The target is an SMI1/KNR4 family protein from Ruminococcus.

Target sequence: MNKVIELIQQRSYGAYRLCPPLEEPQLSQAMTMLPNDLLEILKVSNGILELMTHPKANDGKPFVIGSILYPFDEIVSQTKVFNELYAVEGIVFAGNGAGGYFVIRPDGNIYLYEYVGEEGEYYAEDIIGYISKHYG

Starting minibinder sequence: GALLIRIFIGKYIIKIQIQVFSFPSGVIVVRVRIFRRPKGKRPSDDEPIFFEFFVFDPDDDSN

Structure prediction before any mutation:
Amino acid sequence: MNKVIELIQQRSYGAYRLCPPLEEPQLSQAMTMLPNDLLEILKVSNGILELMTHPKANDGKPFVIGSILYPFDEIVSQTKVFNELYAVEGIVFAGNGAGGYFVIRPDGNIYLYEYVGEEGEYYAEDIIGYISKHYG
Amino acid sequence: GALLIRIFIGKYIIKIQIQVFSFPSGVIVVRVRIFRRPKGKRPSDDEPIFFEFFVFDPDDDSN
Repeated sequence: MNKVIELIQQRSYGAYRLCPPLEEPQLSQAMTMLPNDLLEILKVSNGILELMTHPKANDGKPFVIGSILYPFDEIVSQTKVFNELYAVEGIVFAGNGAGGYFVIRPDGNIYLYEYVGEEGEYYAEDIIGYISKHYG
Repeated sequence: GALLIRIFIGKYIIKIQIQVFSFPSGVIVVRVRIFRRPKGKRPSDDEPIFFEFFVFDPDDDSN
């Protein structure tokens, strides 16, 4: 079991949804682009959704409020936008729900970019750290 | 839609995040999250100080 998936499954609070695993033909592209830690998650679940419920919203049924981790297609599109905005090498794997980018840089660490024209700030050592700090 | 606001107050940085979710029924849900951290600390040290959801139903008391 992937450590990130185990962490999410062990949490008894919050609502989330796992997605079908990333498969060919996109899997081959992901193998050339993504760091191993992120790739291994997508091989189990191609994105991880954050859900909530409210009696007056969506007929009381759960609805998606964001992505804990982007699916591969979103990683590609958001990384392209991020590279155009910040001119920094990195892989965008999640957002903060308000225009921020969580980015794995070549050093393997996670940085948060919230304001165009400002440098990103170190956020966490890895994806486990990102989940613990952002969703803890 | 979403909005992010940063405010510098004394030795603190206040970060306000607003997300808006719309439904076909006309119901709107607004998620407001407010964080506080001392200047010089990283965003990973943001302390949540306000987390609420607001629901606006056009077929309810809004009329």

All structures and effects on binding described here are a model's predictions, and none has been measured.

## Design 1: Phe53 to Glu

Changing binder Phe53 to Glu is predicted to reduce complex formation relative to the starting design, which is the initial running best. Phe53, on the fourth strand, rests against the target's Met52, and with Glu the model cannot place the binder reliably. A charged carboxylate is probably a poor partner for the nonpolar methionine side chain.

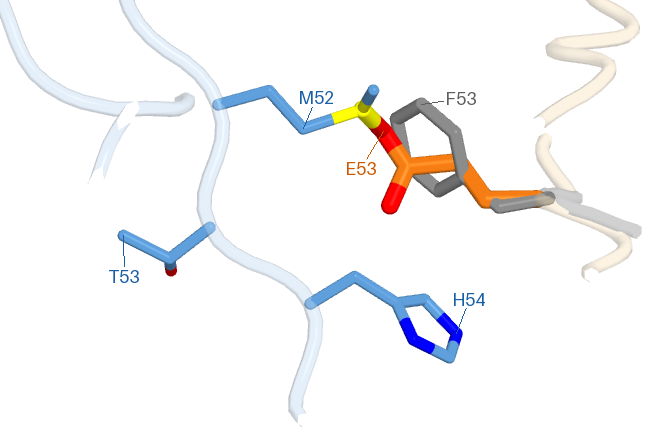
Phe53 to Glu beside target Met52, Thr53 and His54, with the old side chain in gray, the new one in orange and target residues in blue. Dashes in these pictures mark polar contacts in a single prediction; a bond that most other predictions lack is treated as absent in the text.

## Design 2: Arg33 to Glu

With Arg33 changed to Glu, the binder is predicted to underperform the running best. Arg33, on the third strand, hydrogen-bonds to the backbone of target Asn96, while the variant has no dependable binding position. Arginine can donate a hydrogen bond to a backbone carbonyl and glutamate cannot, which may account for the loss.

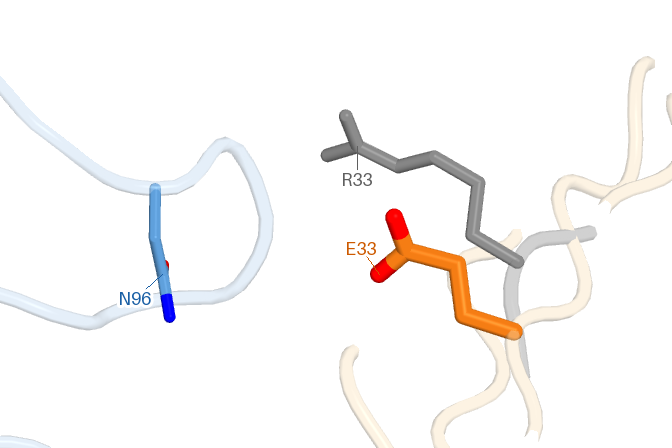
Arg33 to Glu near target Asn96, with the variant superimposed on the earlier design's pose.

## Design 3: Ser44 to Val

Ser44 to Val weakens predicted binding. Ser44 lies in a binder loop, against target Tyr123 and Lys133, and the modelled complex becomes uncertain once it is replaced. The branched valine may crowd a spot that suits a small, polar side chain.

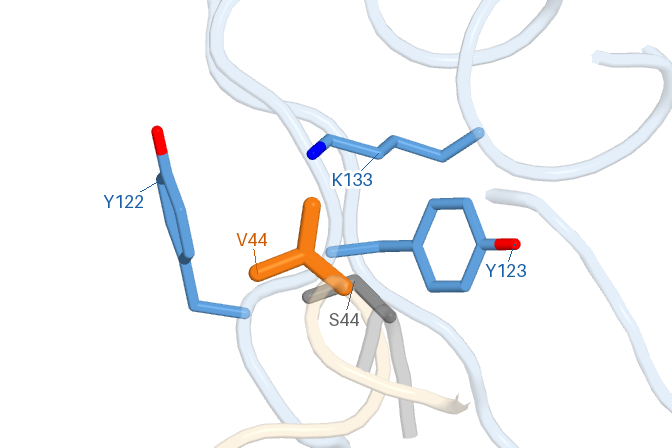
Ser44 to Val beside target Tyr122, Tyr123 and Lys133.

## Design 4: Val55 to Tyr

The Val55 to Tyr variant is dropped, as it is expected to bind the target less well. Val55, on the fourth strand, touches His54 and Lys56 in a target loop. No reliable arrangement emerges with Tyr, suggesting that the large ring does not fit where the compact valine does.

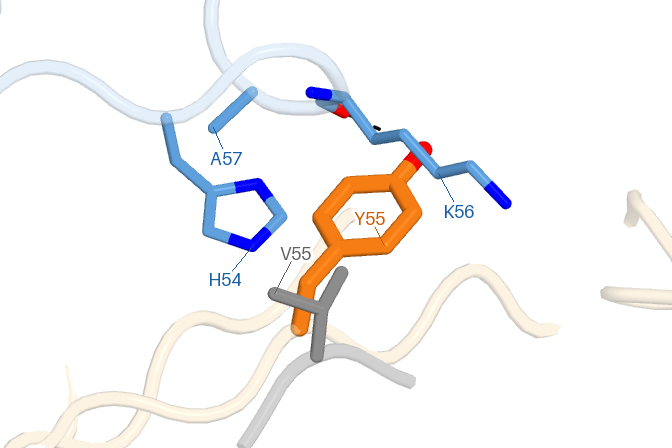
Val55 to Tyr beside target His54, Lys56 and Ala57.

## Design 5: Leu4 to Arg

Predicted binding by the Leu4 to Arg variant trails that of the running best. Leu4, on the first strand, nestles among target Ala98, Glu114 and Tyr115. Arginine could in principle pair with Glu114, but the model finds no convincing complex. The site seems to need leucine's nonpolar shape more than an added charge.

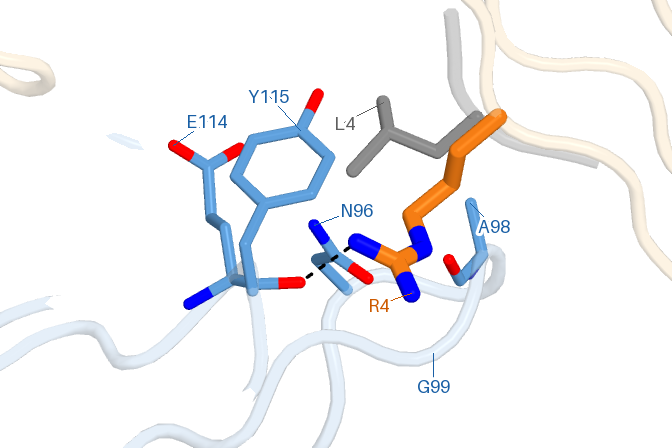
Leu4 to Arg among target Asn96, Ala98, Gly99, Glu114 and Tyr115.

## Design 6: Arg6 to Lys

For Arg6 to Lys, the computed consequence is a loss in complex formation. Arg6, also on the first strand, lies against target Tyr115 and forms a salt bridge with Glu118. Lysine keeps the charge, yet the binder's placement becomes uncertain, so the reach and flat guanidinium group of arginine probably matter too.

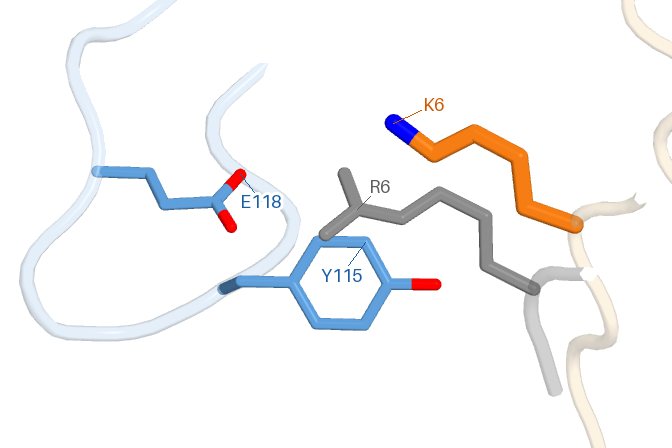
Arg6 to Lys beside target Tyr115 and Glu118.

## Design 7: Pro43 to Val

With Pro43 changed to Val, the binder is predicted to outperform the running best and takes its place. Both residues contact target Leu112, Glu121 and Tyr123 from a binder loop, but Val43 adds a hydrogen bond from its own backbone to Glu121. Proline lacks a backbone NH, so valine plausibly supplies a donor while preserving the nonpolar contact. Binder Arg37 also gains a salt bridge with Glu121.

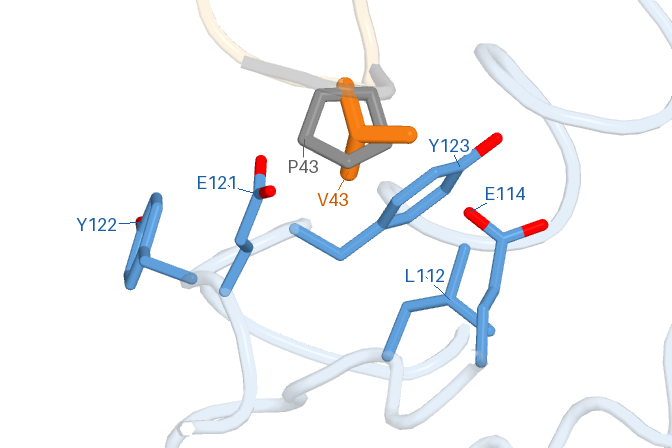
Pro43 to Val among target Leu112, Glu114, Glu121, Tyr122 and Tyr123.

## Design 8: Arg6 to Glu

Arg6 to Glu, made on the Val43 design, greatly weakens predicted binding. Arginine's contact with target Tyr115 and salt bridge with Glu118 give way to a complex that the model cannot resolve with confidence. Glutamate likely both removes the ion pair and sets two negative charges against each other.

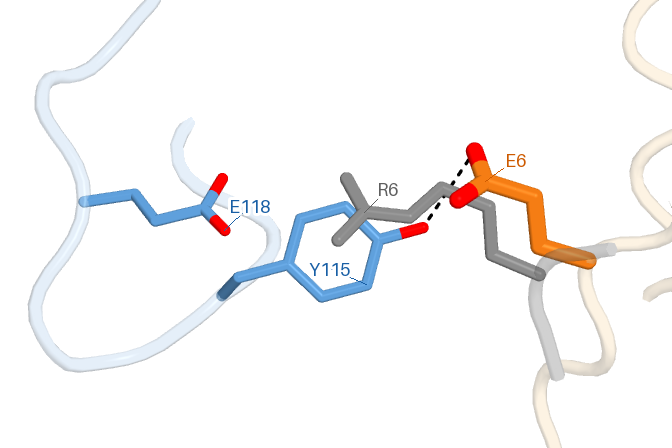
Arg6 to Glu beside target Tyr115 and Glu118.

## Design 9: Pro48 to Lys

The Pro48 to Lys variant is expected to bind better and is kept, so the running best now carries Val43 and Lys48. Pro48, on the fourth strand, makes no consistent contact with the target. Lys48 hydrogen-bonds to the backbone of target His134 and Gly136, where a helix ends and free carbonyls probably suit a long, positively charged donor. Elsewhere, binder Val27 comes into contact with target Ala57.

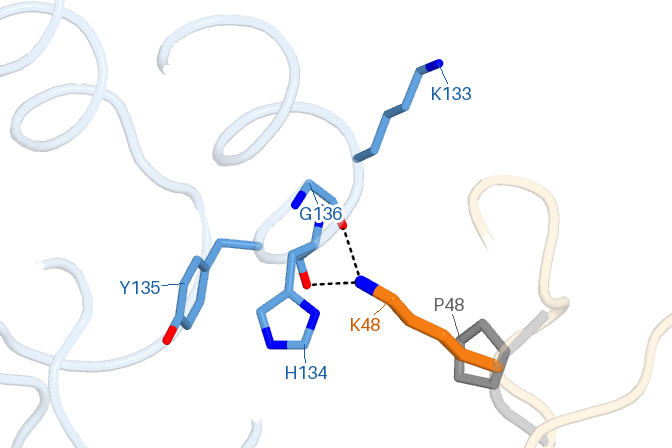
Pro48 to Lys near target Lys133, His134, Tyr135 and Gly136.

## Design 10: Lys15 to Arg

Predicted binding by the Lys15 to Arg variant falls far behind that of the running best. Lys15, on the second strand, both lies along target Glu114 and forms a salt bridge with it. Arg15 retains the bridge but not the close packing, and binder Lys48 gains a hydrogen bond to the backbone of target Lys133. Lysine may simply fit better, although these small shifts do not explain so large a loss.

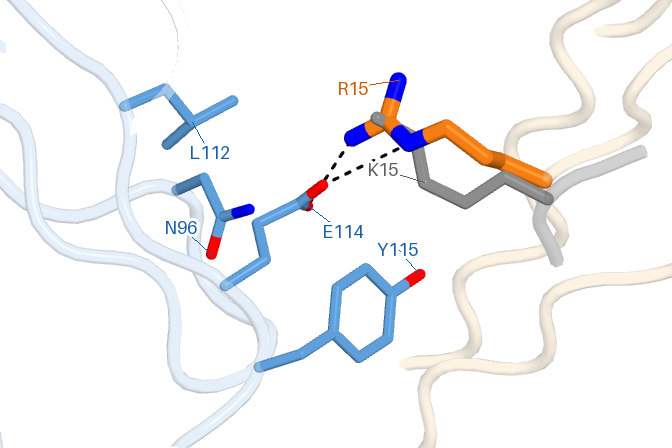
Lys15 to Arg among target Asn96, Leu112, Glu114 and Tyr115.

## Design 11: Leu4 to Phe

Leu4 to Phe brings a large predicted loss in complex formation. In the running best, Leu4 touches target Glu114 and Tyr115, whereas Phe4 touches Ala98 and Tyr115. Binder Val27 also loses its contact with target Ala57. Together with the Arg variant, this suggests that larger side chains fit the site poorly, even when they are nonpolar.

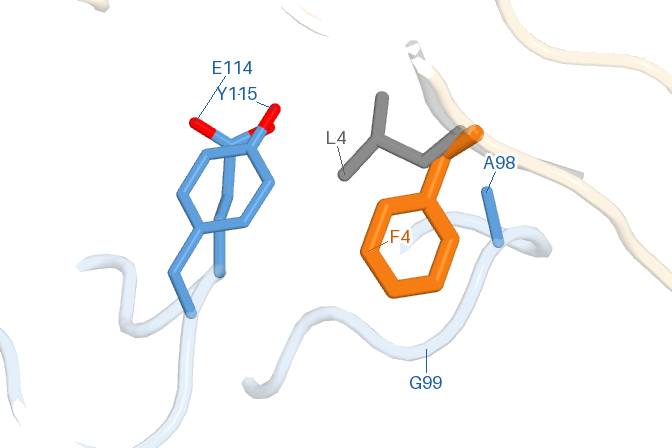
Leu4 to Phe among target Ala98, Gly99, Glu114 and Tyr115.

## Design 12: Val27 to Gln

With Val27 changed to Gln, the binder is predicted to perform about like the running best, which stays unchanged. On the third strand, valine's contact with target Ala57 is exchanged for hydrogen bonds to the backbone of target Lys56 and Asn58. Meanwhile, binder Phe23 loses target Ala57, Lys48 loses its bond to target His134, and Asp60 loses its salt bridge with target Lys56. The gains and losses appear to cancel.

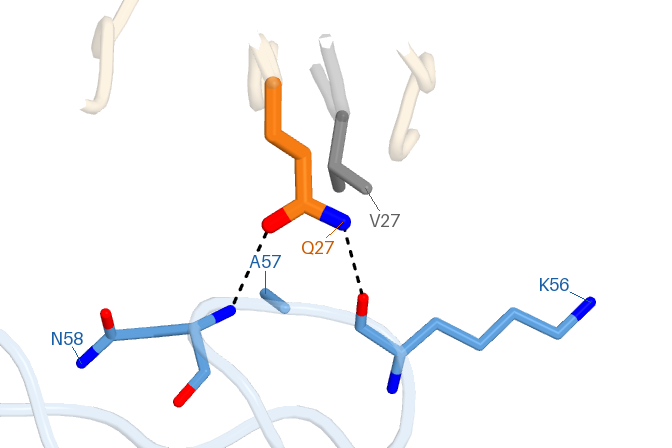
Val27 to Gln beside target Lys56, Ala57 and Asn58.

## Design 13: Lys15 to Thr

Lys15 to Thr sharply weakens predicted binding. Lysine packs and pairs with target Glu114, but with threonine the binder has no well-defined position. Threonine is short and uncharged and cannot form the salt bridge. Since Arg also fares badly, the position seems to need both the charge and the shape of lysine.

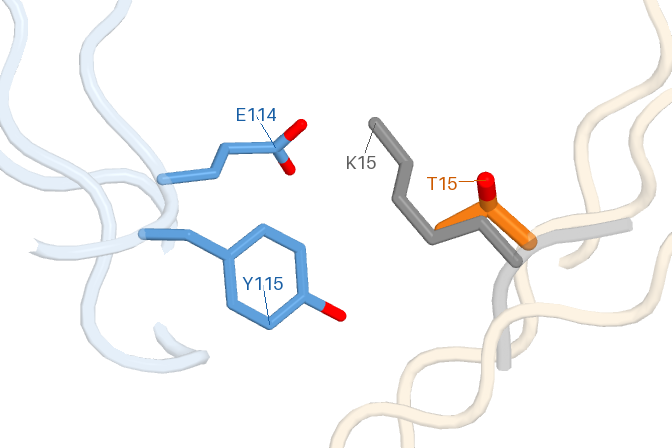
Lys15 to Thr beside target Glu114 and Tyr115.

## Design 14: Gln17 to Leu

The Gln17 to Leu variant is expected to bind better and is carried forward, joining Leu17 to Val43 and Lys48 in the running best. Gln17, on the second strand, touches target Ala98 without forming a hydrogen bond, and Leu17 contacts both Ala98 and Asn96. A nonpolar side chain probably covers this loop better than an unpaired amide. Binder Gln19 also gains a hydrogen bond to the backbone of target Ile65, and Lys48 switches from the backbone of target His134 to that of Lys133.

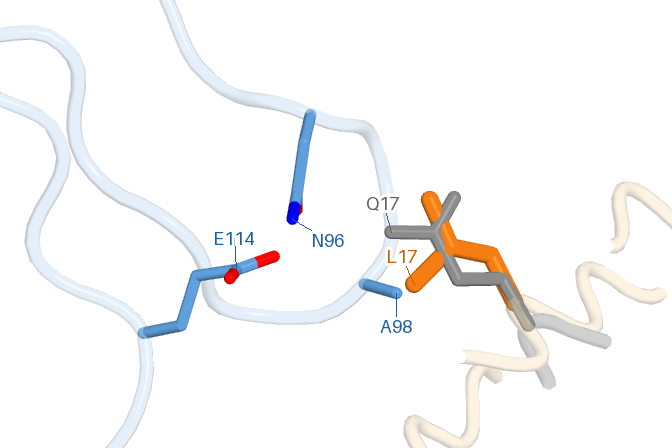
Gln17 to Leu beside target Asn96, Ala98 and Glu114.

## Design 15: Phe53 to Tyr

Predicted binding by the Phe53 to Tyr variant trails that of the running best by a wide margin. Phe53 now contacts target Ile65 as well as Met52, while Tyr53 keeps only Met52. Binder Lys48 also loses its bond to the backbone of target Lys133. The added hydroxyl may be hard to accommodate on this nonpolar patch, moving the ring away from Ile65.

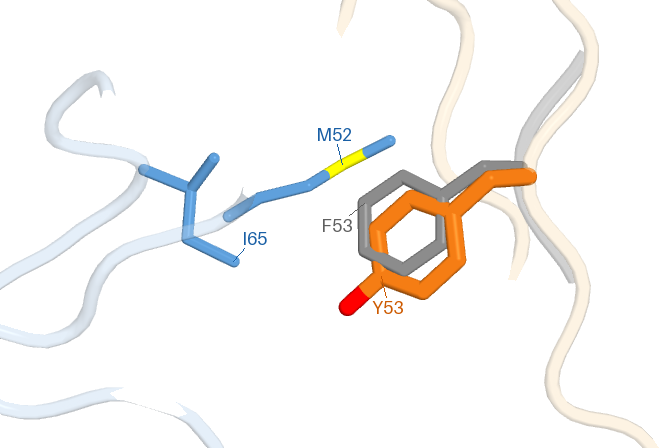
Phe53 to Tyr beside target Met52 and Ile65.

## Design 16: Phe53 to Met

For Phe53 to Met, the computed effect on complex formation is a loss, though a smaller one than with Tyr. Met53 stays against target Met52 but trades Ile65 for His54. Binder Val27 loses a contact with target Lys56, and Lys48 shifts from the backbone of target Lys133 back to His134. Methionine preserves the nonpolar character, but apparently does not span Met52 and Ile65 as the phenyl ring does.

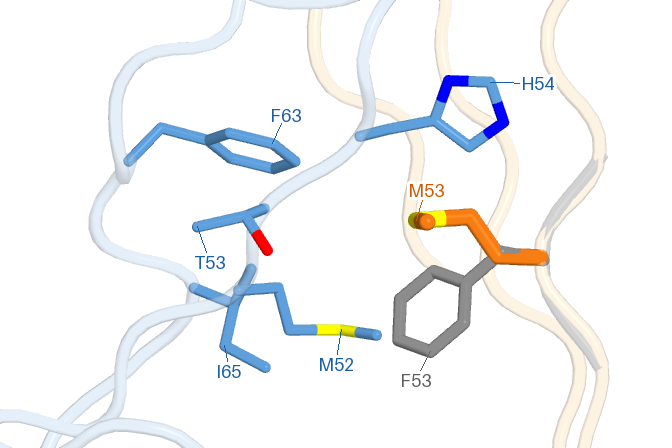
Phe53 to Met among target Met52, Thr53, His54, Phe63 and Ile65.

## Design 17: Phe23 to Arg

With Phe23 changed to Arg, the binder is predicted to underperform the running best substantially. Phe23, on the second strand, sits against target Ala57, Asn58 and Phe63, and the model cannot settle on a complex without it. Arginine presumably forfeits the aromatic packing and brings a charge onto a largely nonpolar surface.

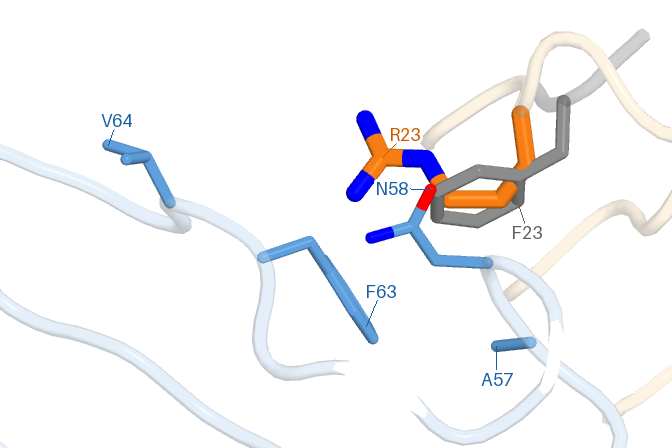
Phe23 to Arg near target Ala57, Asn58, Phe63 and Val64, with the variant superimposed on the earlier design's pose.

## Design 18: Arg6 to Lys

Arg6 to Lys, this time on the design carrying Leu17, Val43 and Lys48, greatly weakens predicted binding. Lys6 still touches target Tyr115 but lacks arginine's salt bridge with Glu118, while binder Lys48 gains a hydrogen bond to the backbone of target His134. The missing bridge supports the inference that position 6 needs arginine's reach as well as its charge.

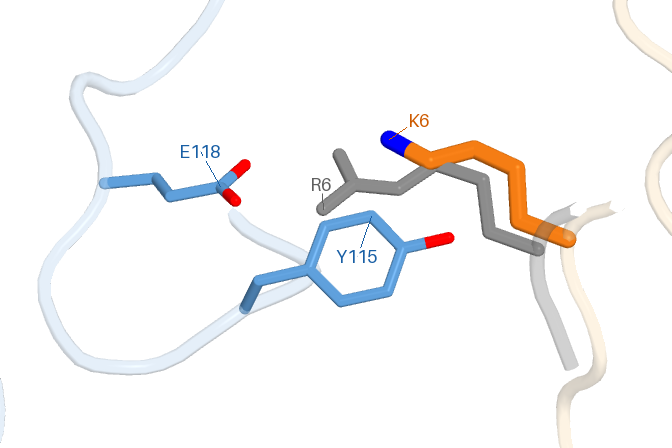
Arg6 to Lys beside target Tyr115 and Glu118.

## The final design

The overall best is design 14, which combines Pro43 to Val, Pro48 to Lys and Gln17 to Leu. It is predicted to bind far better than the starting design, and its interface is modelled with confidence.

Final sequence: GALLIRIFIGKYIIKILIQVFSFPSGVIVVRVRIFRRPKGKRVSDDEKIFFEFFVFDPDDDSN

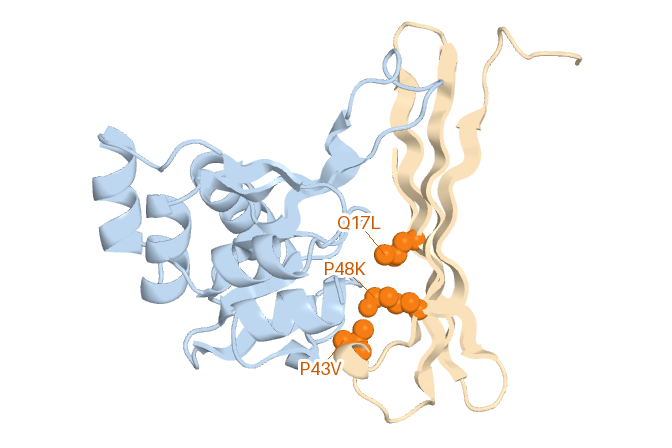
The whole final complex, with the target in pale blue, the binder in pale orange and the side chains that differ from the start as orange spheres.

## What the predictions favor

The predictions favor closely fitted nonpolar side chains along the binder's strands. Phe53 covers target Met52 and Ile65, Phe23 meets Ala57, Asn58 and Phe63, Leu17 lies on Asn96 and Ala98, and Leu4 sits against Glu114 and Tyr115. A compact Val55 suits target His54.

The acidic target loop calls for specific basic residues, with binder Lys15 facing Glu114 and Arg6 facing Glu118. Hydrogen-bond donors are also favored, with binder Arg33 reaching the backbone of target Asn96 and Lys48 that of Lys133 and Gly136. In the binder loop, Val43 offers a backbone NH and nonpolar contact near target Leu112, Glu121 and Tyr123, and the small Ser44 fits beside Tyr123. Binder position 27 accepts either Val or Gln.

The predictions argue against charge at binder positions 4, 23 and 53, acids at 6 and 33, added bulk at 4, 44 and 55, a short neutral residue at 15, and proline at 43 and 48. Even conservative changes, such as Arg6 to Lys, Lys15 to Arg and Phe53 to Tyr, carry large predicted penalties, so side-chain shape appears to matter as much as chemical class.